The target is a peptidase A2 domain-containing protein from Novosphingobium.

Target sequence: MRIDSGADRTMIETLRGGTGRRGAWLKLLSEVVALGGPDVEFLRHSERPWSSATFTGARHVIALAFTGRIAVDCGEQFIAALPDHEFTLPGQLVAEATIAAVEYENGPEPRMTVEAELLLLEDC

Starting binder sequence: NNSKSKERYMEELVARLKKLAKKKPSSKSLRRTRIRIMALGELAIEEFKKQNPDKAYLERLLEKLEKLAKNPYFREDAKAIIKIIRKLIAQ

Folding the sequences together gives this model.
């Protein structure tokens, strides 16, 4: 007996039909989350257009949270790895990635929040 | 004076990026490397236009450029760009 979820298929088809910037964003998020590990929490994303004499693209800010000792250790590894990570995105290139902010919070469990900033350029 | 020297170095940096843009590397790997060097140069130009450029940020851009300068195809271009950025930081 096959179970077919129409909502899941529609979402998959929408993602596949999204080319260019949407496909690159989803791949970027996937690679960022993979760097953050299984317990990373996505908080927010913002994007603003960026252009120069030579390039067109966008600056992306991705905010992540790591809650608990194991997740915070993954967050430290994420901070170390992100700036040098070689992204593979359809139609775009990550020219620069940096850790813009790190905040630690104490409480019942330790918590770390990280803001990553990435410059994405449209592929030549 | 510093204003005149800064303007001259900025024009020289732009000219070097334009020269690099005219290269025609045949491989995808080389084309991506050219884009990264150019983008790092453009980010440096953007930073130097600020009232208080962040020197630590500029040094991180230079570190990335130094790694890319190890590619023999781009070595001359990247080193020229690095030299100009260092002169601008020293202003």
């Amino acid at each position: 007996m096959r179970i077919d979820s129409g909502a899941d298929r529609t979402m998959i088809e929408t993602l596949r039909g999204g080319t260019g910037r949407r496909g690159a964003w989803l791949k970027l998020l996937s690679e960022v989350v993979a760097l953050g590990g299984p317990d990373v929490e996505f908080l927010r994303h913002s994007e603003r257009p960026w252009s120069s004499a030579t390039f067109t693209g966008a600056r992306h800010v991705i905010a992540l949270a790591f809650t608990g000792r194991i997740a915070v250790d993954c967050g430290e590894q994420f901070i170390a790895a992100l700036p040098d990570h070689e992204f593979t995105l359809p139609g775009q290139l990550v020219a620069e990635a940096t850790i813009a902010a790190v905040e630690y919070e104490n409480g019942p469990e330790p918590r770390m929040t990280v803001e990553a900033e990435l410059l994405l350029l449209e592929d030549c | 004076n510093n204003s005149k020297s800064k303007e001259r170095y900025m024009e020289e940096l732009v000219a070097r990026l334009k020269k690099l843009a005219k290269k025609k590397p045949s491989s995808k790997s080389l084309r991506r490397t050219r884009i990264r060097i150019m983008a790092l140069g453009e980010l440096a130009i953007e930073e130097f236009k600020k009232q208080n450029p962040d020197k630590a940020y500029l040094e991180r851009l230079l570190e990335k450029l130094e790694k890319l300068a190890k590619n023999p195809y781009f070595r001359e271009d990247a080193k020229a760009i690095i030299k100009i950025i260092r002169k601008l930081i020293a202003q």

Every structure and binding outcome described here came from computational prediction, and none was measured.

We began with L61H, in the binder's third helix, where the leucine had packed against the target's E96. Set against the starting design, it came out about level in predicted binding. The histidine hydrogen-bonded to E96, as did the binder's Y57, but the binder's K64 lost its salt bridge to that same glutamate. One set of polar contacts had probably been traded for another, and L61 stayed.

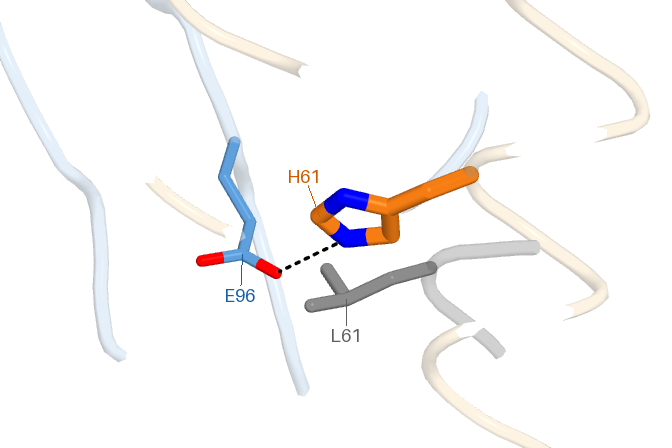
L61H beside the target's E96, with the old side chain gray, the new one orange and the target blue, as in all the close-ups. The close-ups each come from a single predicted structure, whose polar contacts are dashed; the discussion ignores those that don't recur across predictions.

The next step was E46Q, in the binder's second helix. The glutamate had packed on and hydrogen-bonded to the target's W50, and formed a salt bridge with its R59. The substitution appeared to leave predicted affinity far higher, and it was carried forward. Glutamine gave up the salt bridge, kept its hold on W50 and added a hydrogen bond to the backbone of the target's S51, while the binder's E42 gained one to the backbone of target T54. An amide can donate hydrogen bonds as well as accept them, which may suit this stretch of strand better than a charge does.

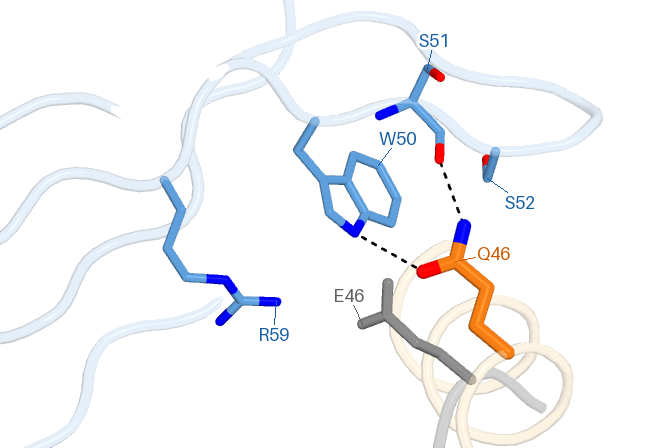
E46Q with the target's W50, S51, S52 and R59.

One helical turn away came E42R. This glutamate had lain against a target loop, hydrogen-bonding to S52 and T54 and packing on S52 and F55. Predicted binding was severely impaired relative to the best design so far. Arginine retained only packing on S52, presumably because a long, positive hydrogen-bond donor could not replace a compact acceptor.

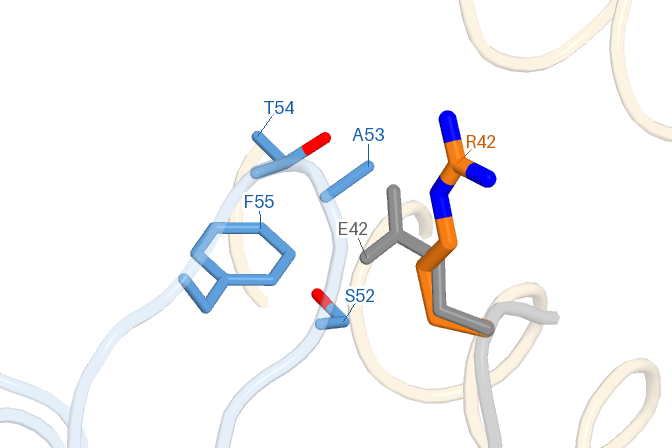
E42R with the target's S52, A53, T54 and F55.

Then came a pair, M38V/E42S. The binder's M38 had packed on the target's F55, next to the loop contacts made by E42. Modelled binding worsened sharply. Valine packed on target T54 and F55, while serine touched the target's W50 and made none of the glutamate's hydrogen bonds. Those missing bonds are a plausible cause, but we cannot divide the blame between substitutions made together.

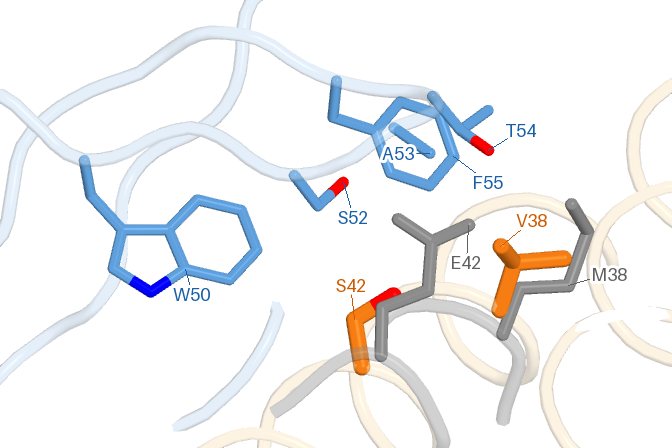
M38V/E42S with the target's W50, S52, A53, T54 and F55.

With R36F we stayed on the second helix, where the arginine had packed on the target's L93 and A95. The substitution was predicted to weaken binding greatly. The complex could not be modelled with confidence, so we cannot say where the ring sat or what it disturbed. In the starting design R36 had also paired with the target's E86, hinting that the site favors a flexible, positive side chain.

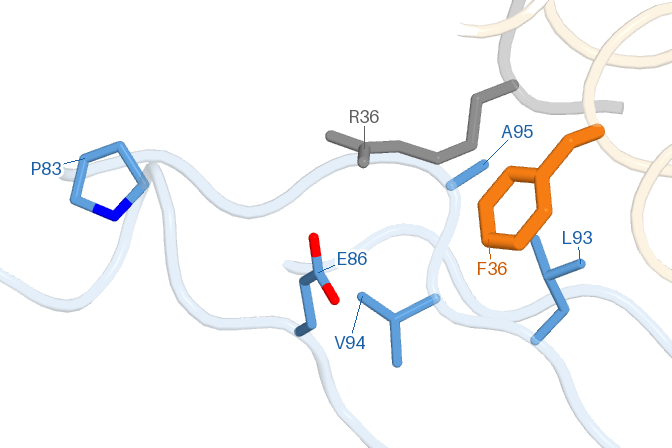
R36F with the target's P83, E86, L93, V94 and A95.

Q46S took us back to the binder glutamine that contacted the target's W50 and the backbone of S51. When it was introduced into the best design so far, computed binding was much weakened. Serine made no lasting contact with the target, and the binder's E42 lost its bond to the T54 backbone. Being neutral and polar was apparently not enough, as the side chain also needed reach.

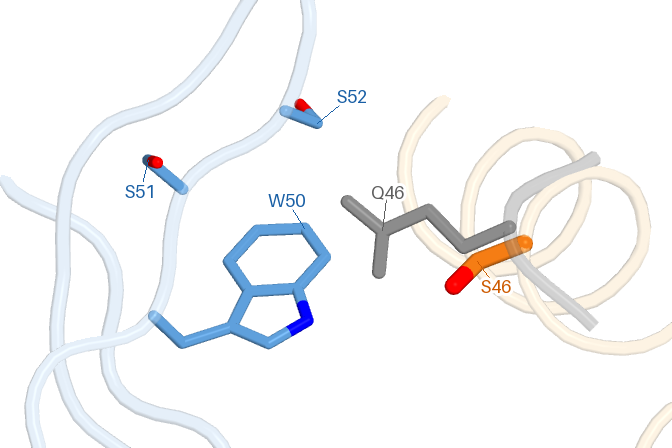
Q46S with the target's W50, S51 and S52.

Next, E42Q put an amide in place of the binder carboxylate that had bonded to the target's S52 and T54. In the prediction, this underperformed the best design so far. Glutamine packed on S52 but lost the hydrogen bonds. Since its shape is nearly that of glutamate, the loop's hydroxyls and backbone probably favor a charged group with two accepting oxygens. The same exchange had thus given opposite results just one turn apart.

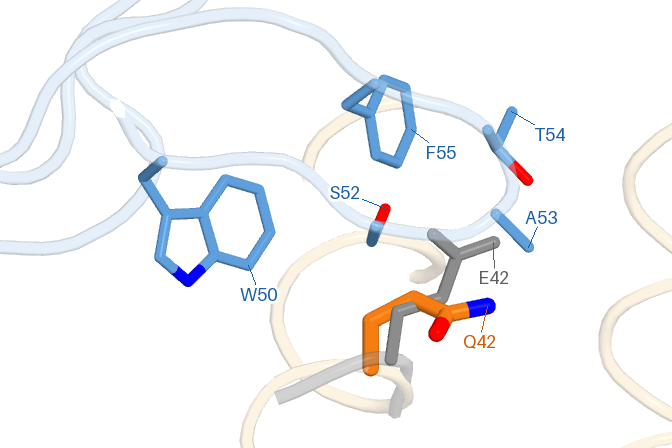
E42Q with the target's W50, S52, A53, T54 and F55.

The following step combined N2P/K64S. The binder's N2, at the start of its first helix, had no regular contact with the target, while K64, in the third, packed on target E96 and hydrogen-bonded to the backbone of A97. The pair seemed to leave predicted affinity higher, and both were kept. Proline also stayed clear of the target, and serine hydrogen-bonded to E96. That short link may have helped, or proline may have steadied the start of its helix, but neither was tested alone.

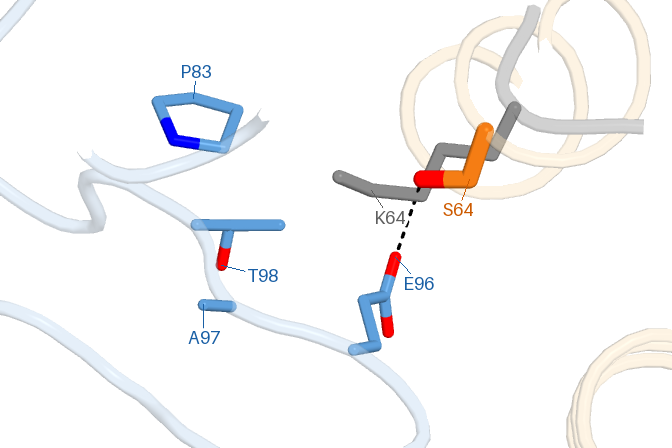
K64S with the target's P83, E96, A97 and T98.

I84L lay in the binder's fourth helix, where the isoleucine had no sustained contact with the target. Predicted binding was essentially preserved. Leucine made no such contact either, as one might expect of a conservative swap outside the interface, and I84 remained.

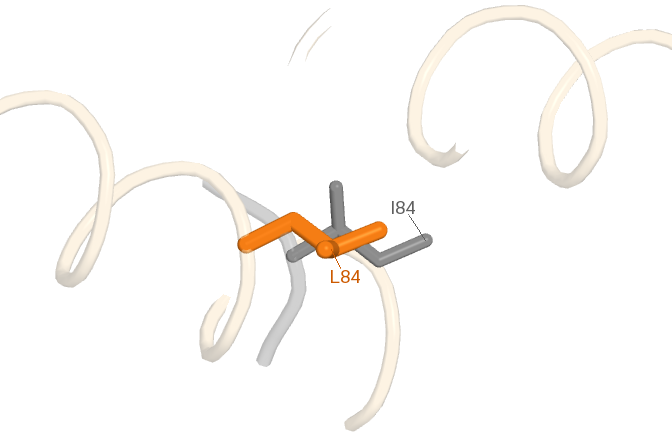
I84L, with no target residue near enough to be drawn.

Back on the third helix, R60L replaced an arginine that only grazed the target's E96 and T98. Computed binding worsened. Leucine merely brushed E96, so direct contacts explain little here, although losing a positive charge near an acidic surface may have mattered.

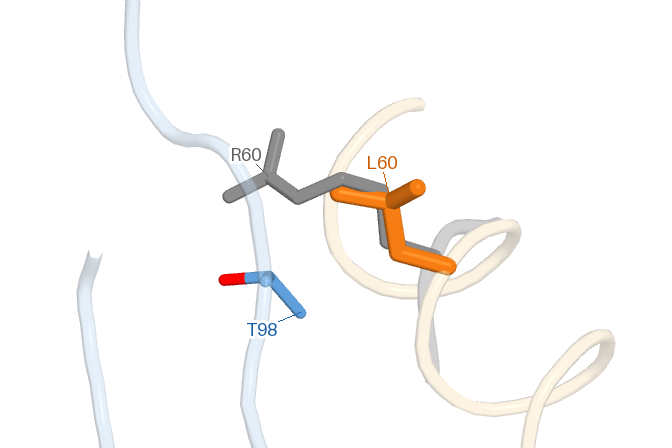
R60L with the target's T98.

L40I, in the binder's second helix, altered a leucine that had packed on the target's E96. It was predicted to strengthen binding, and it joined the design. Isoleucine packed on the same glutamate, and the visible gains were elsewhere: the binder's R60 now packed on target T98 and A100, and its L61 on E96. Branching closer to the backbone may have let the third helix settle against the target's strand.

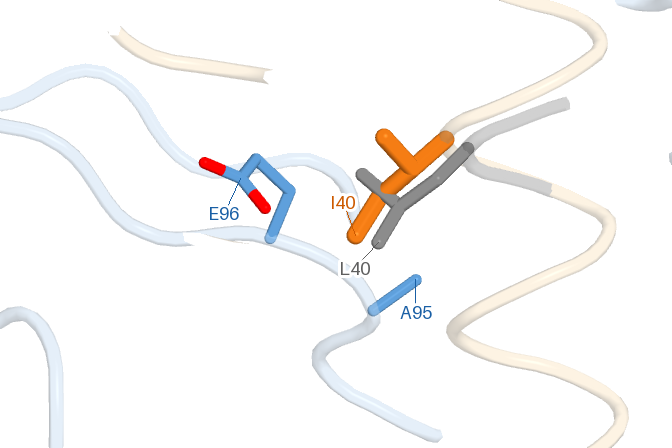
L40I with the target's A95 and E96.

Earlier in that second helix came R32Y. The arginine had packed on the target's L93 and formed a salt bridge with its D123. With tyrosine in the best design so far, modelled binding was greatly weakened. The ring packed on target L93 and V94, and the tyrosine hydrogen-bonded to the V94 backbone, but the salt bridge was gone. The new contacts apparently could not make up for the arginine's charge or flexibility.

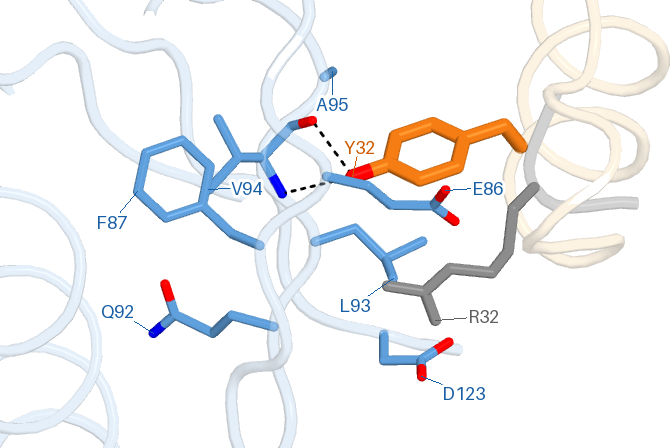
R32Y with nearby target residues, including L93, V94 and D123.

We then come to R60Y. By now the binder's R60 packed on the target's T98 and A100 and made a salt bridge with its E117. This variant fell far short of the best design so far in predicted binding. Tyrosine packed on target P83 and T98, without the contacts to A100 and E117. As with leucine, a neutral side chain seemed a poor stand-in for a positive one here.

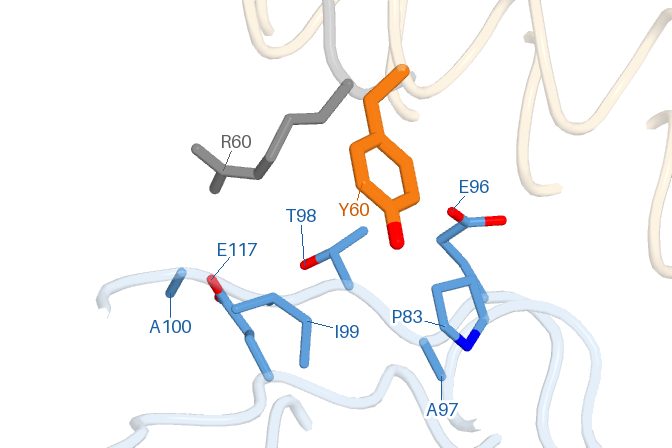
R60Y with nearby target residues, including P83, T98, A100 and E117.

Further along the third helix, K67T replaced a lysine that had packed on the target's D84 and formed a salt bridge with it. Predicted affinity appeared to stay about where it was. Threonine scarcely reached D84, and the binder's R60 lost A100 and E117, but its R36 gained a hydrogen bond to the target's A95 backbone and its L43 packed on E96. These shifts may have offset one another. K67 stayed, though its salt bridge looked dispensable.

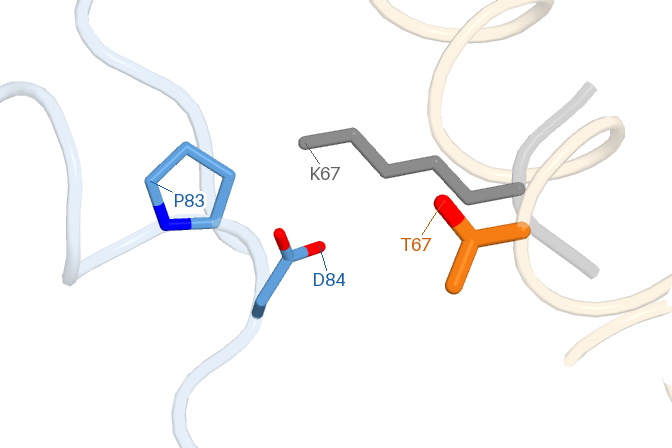
K67T with the target's P83 and D84.

I40R put a positive charge where the binder's isoleucine had packed on the target's E96. Modelled binding was impaired. The arginine hydrogen-bonded to the backbone of target A95 and did not pair with the glutamate. Meanwhile the binder's R60 lost its packing on T98 and A100, and its Y57 lost a hydrogen bond to target R59. This again suggested that a compact side chain at position 40 helps seat the third helix.

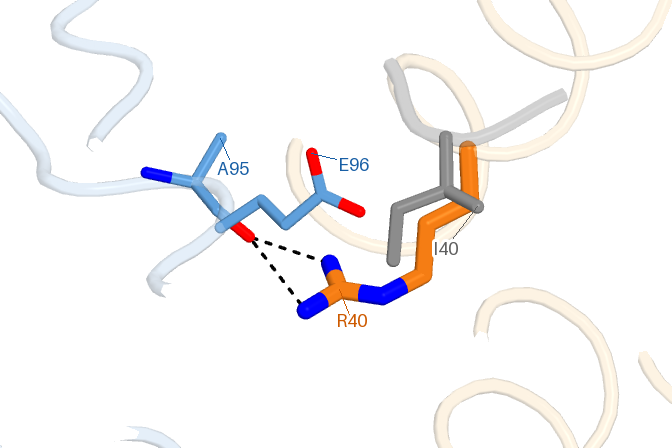
I40R with the target's A95 and E96.

L43A shortened a leucine in the binder's second helix that had packed on the target's W50 and L119. Predicted binding improved, and the substitution was carried forward. Alanine hardly touched W50, yet the binder's I35 gained packing on target C124, its A39 on L121 and its E42 on T54. On the third helix, L61 and K67 lost some packing. The leucine may have been a spacer, whose removal let the second helix lie closer to the target.

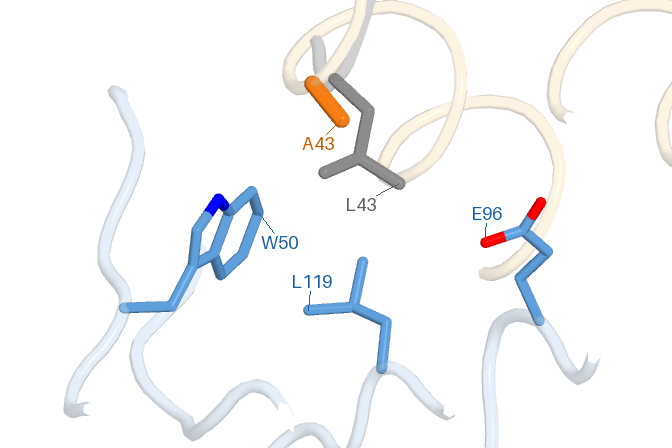
L43A with the target's W50, E96 and L119.

R60L then came up again in this new setting, where the binder's arginine hydrogen-bonded to the target's T98, packed on T98 and A100, and paired with E117. The substitution was predicted to weaken binding. Leucine kept only the packing on T98, and the binder's R36 lost its salt bridge to target E86 and its hydrogen bond to the V94 backbone. Arginine's reach and charge may help to position both helices.

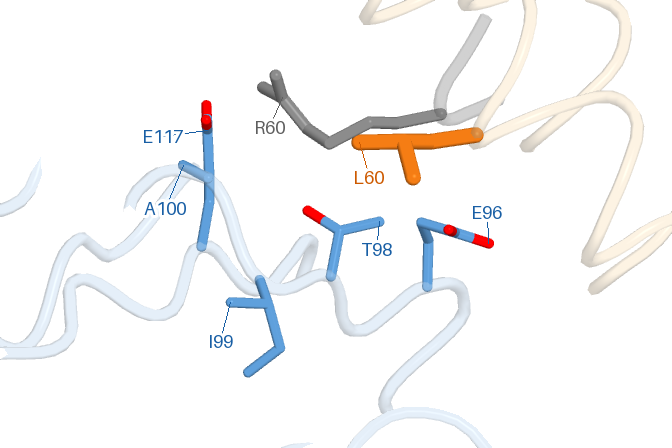
R60L with the target's E96, T98, I99, A100 and E117.

E42L placed a nonpolar side chain where the binder's glutamate had hydrogen-bonded to the target's S52 and T54 and packed along their loop. When it entered the best design so far, computed binding was drastically weakened. Leucine packed on target W50, S52 and F55 but could make no side-chain hydrogen bonds. Like the other replacements here, it pointed to the carboxylate as the essential feature.

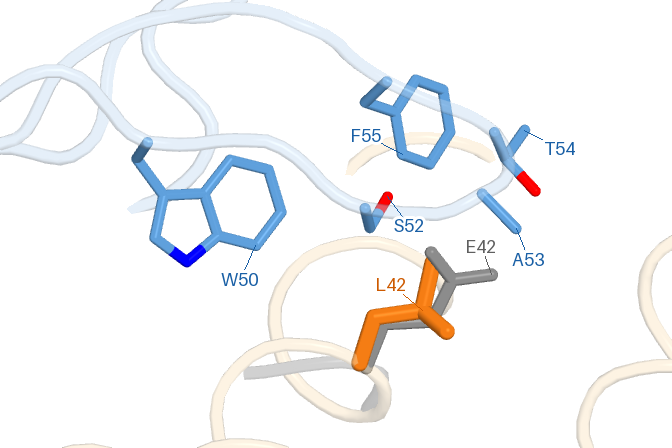
E42L with the target's W50, S52, A53, T54 and F55.

The best design overall therefore carried N2P/L40I/L43A/E46Q/K64S. It was predicted to bind far better than the starting design, with a confidently modelled interface.

Final binder sequence: NPSKSKERYMEELVARLKKLAKKKPSSKSLRRTRIRIMAIGEAAIQEFKKQNPDKAYLERLLESLEKLAKNPYFREDAKAIIKIIRKLIAQ

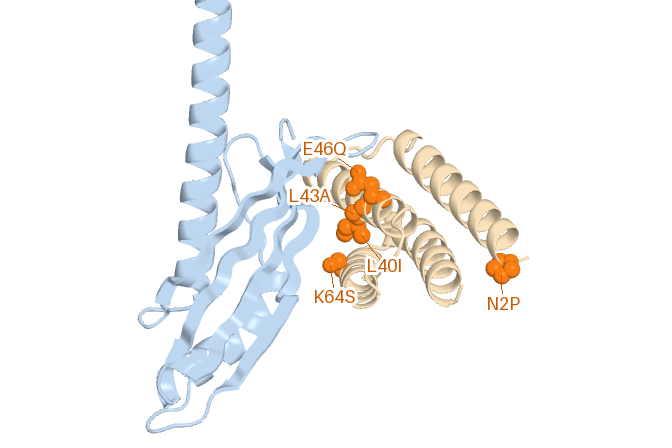
The final complex, with the target pale blue, the binder pale orange and the side chains that differ from the start as orange spheres.

So what does this target want from a binder? The predictions favor an interface carried by the second helix, with glutamate at position 42 to hydrogen-bond to the target's S52 and T54, and glutamine at 46 to reach its W50 and the S51 backbone. In the model, the binder's I35, M38 and A39 supply nonpolar packing on the target's F55. A compact, branched side chain is favored at 40, against target E96, and a small one at 43.

The predictions also favor arginines at binder positions 32 and 36, along the target's L93 and near its acidic residues, and at 60 on the third helix, facing T98, A100 and E117. Serine at 64 fits beside target E96, though its own contribution is uncertain, and binder positions 61, 67 and 84 tolerated the substitutions tried. What the predictions disfavor is giving up the carboxylate at 42, shortening 46 to serine, putting arginine at 40, or trading those three arginines for aromatic or nonpolar side chains.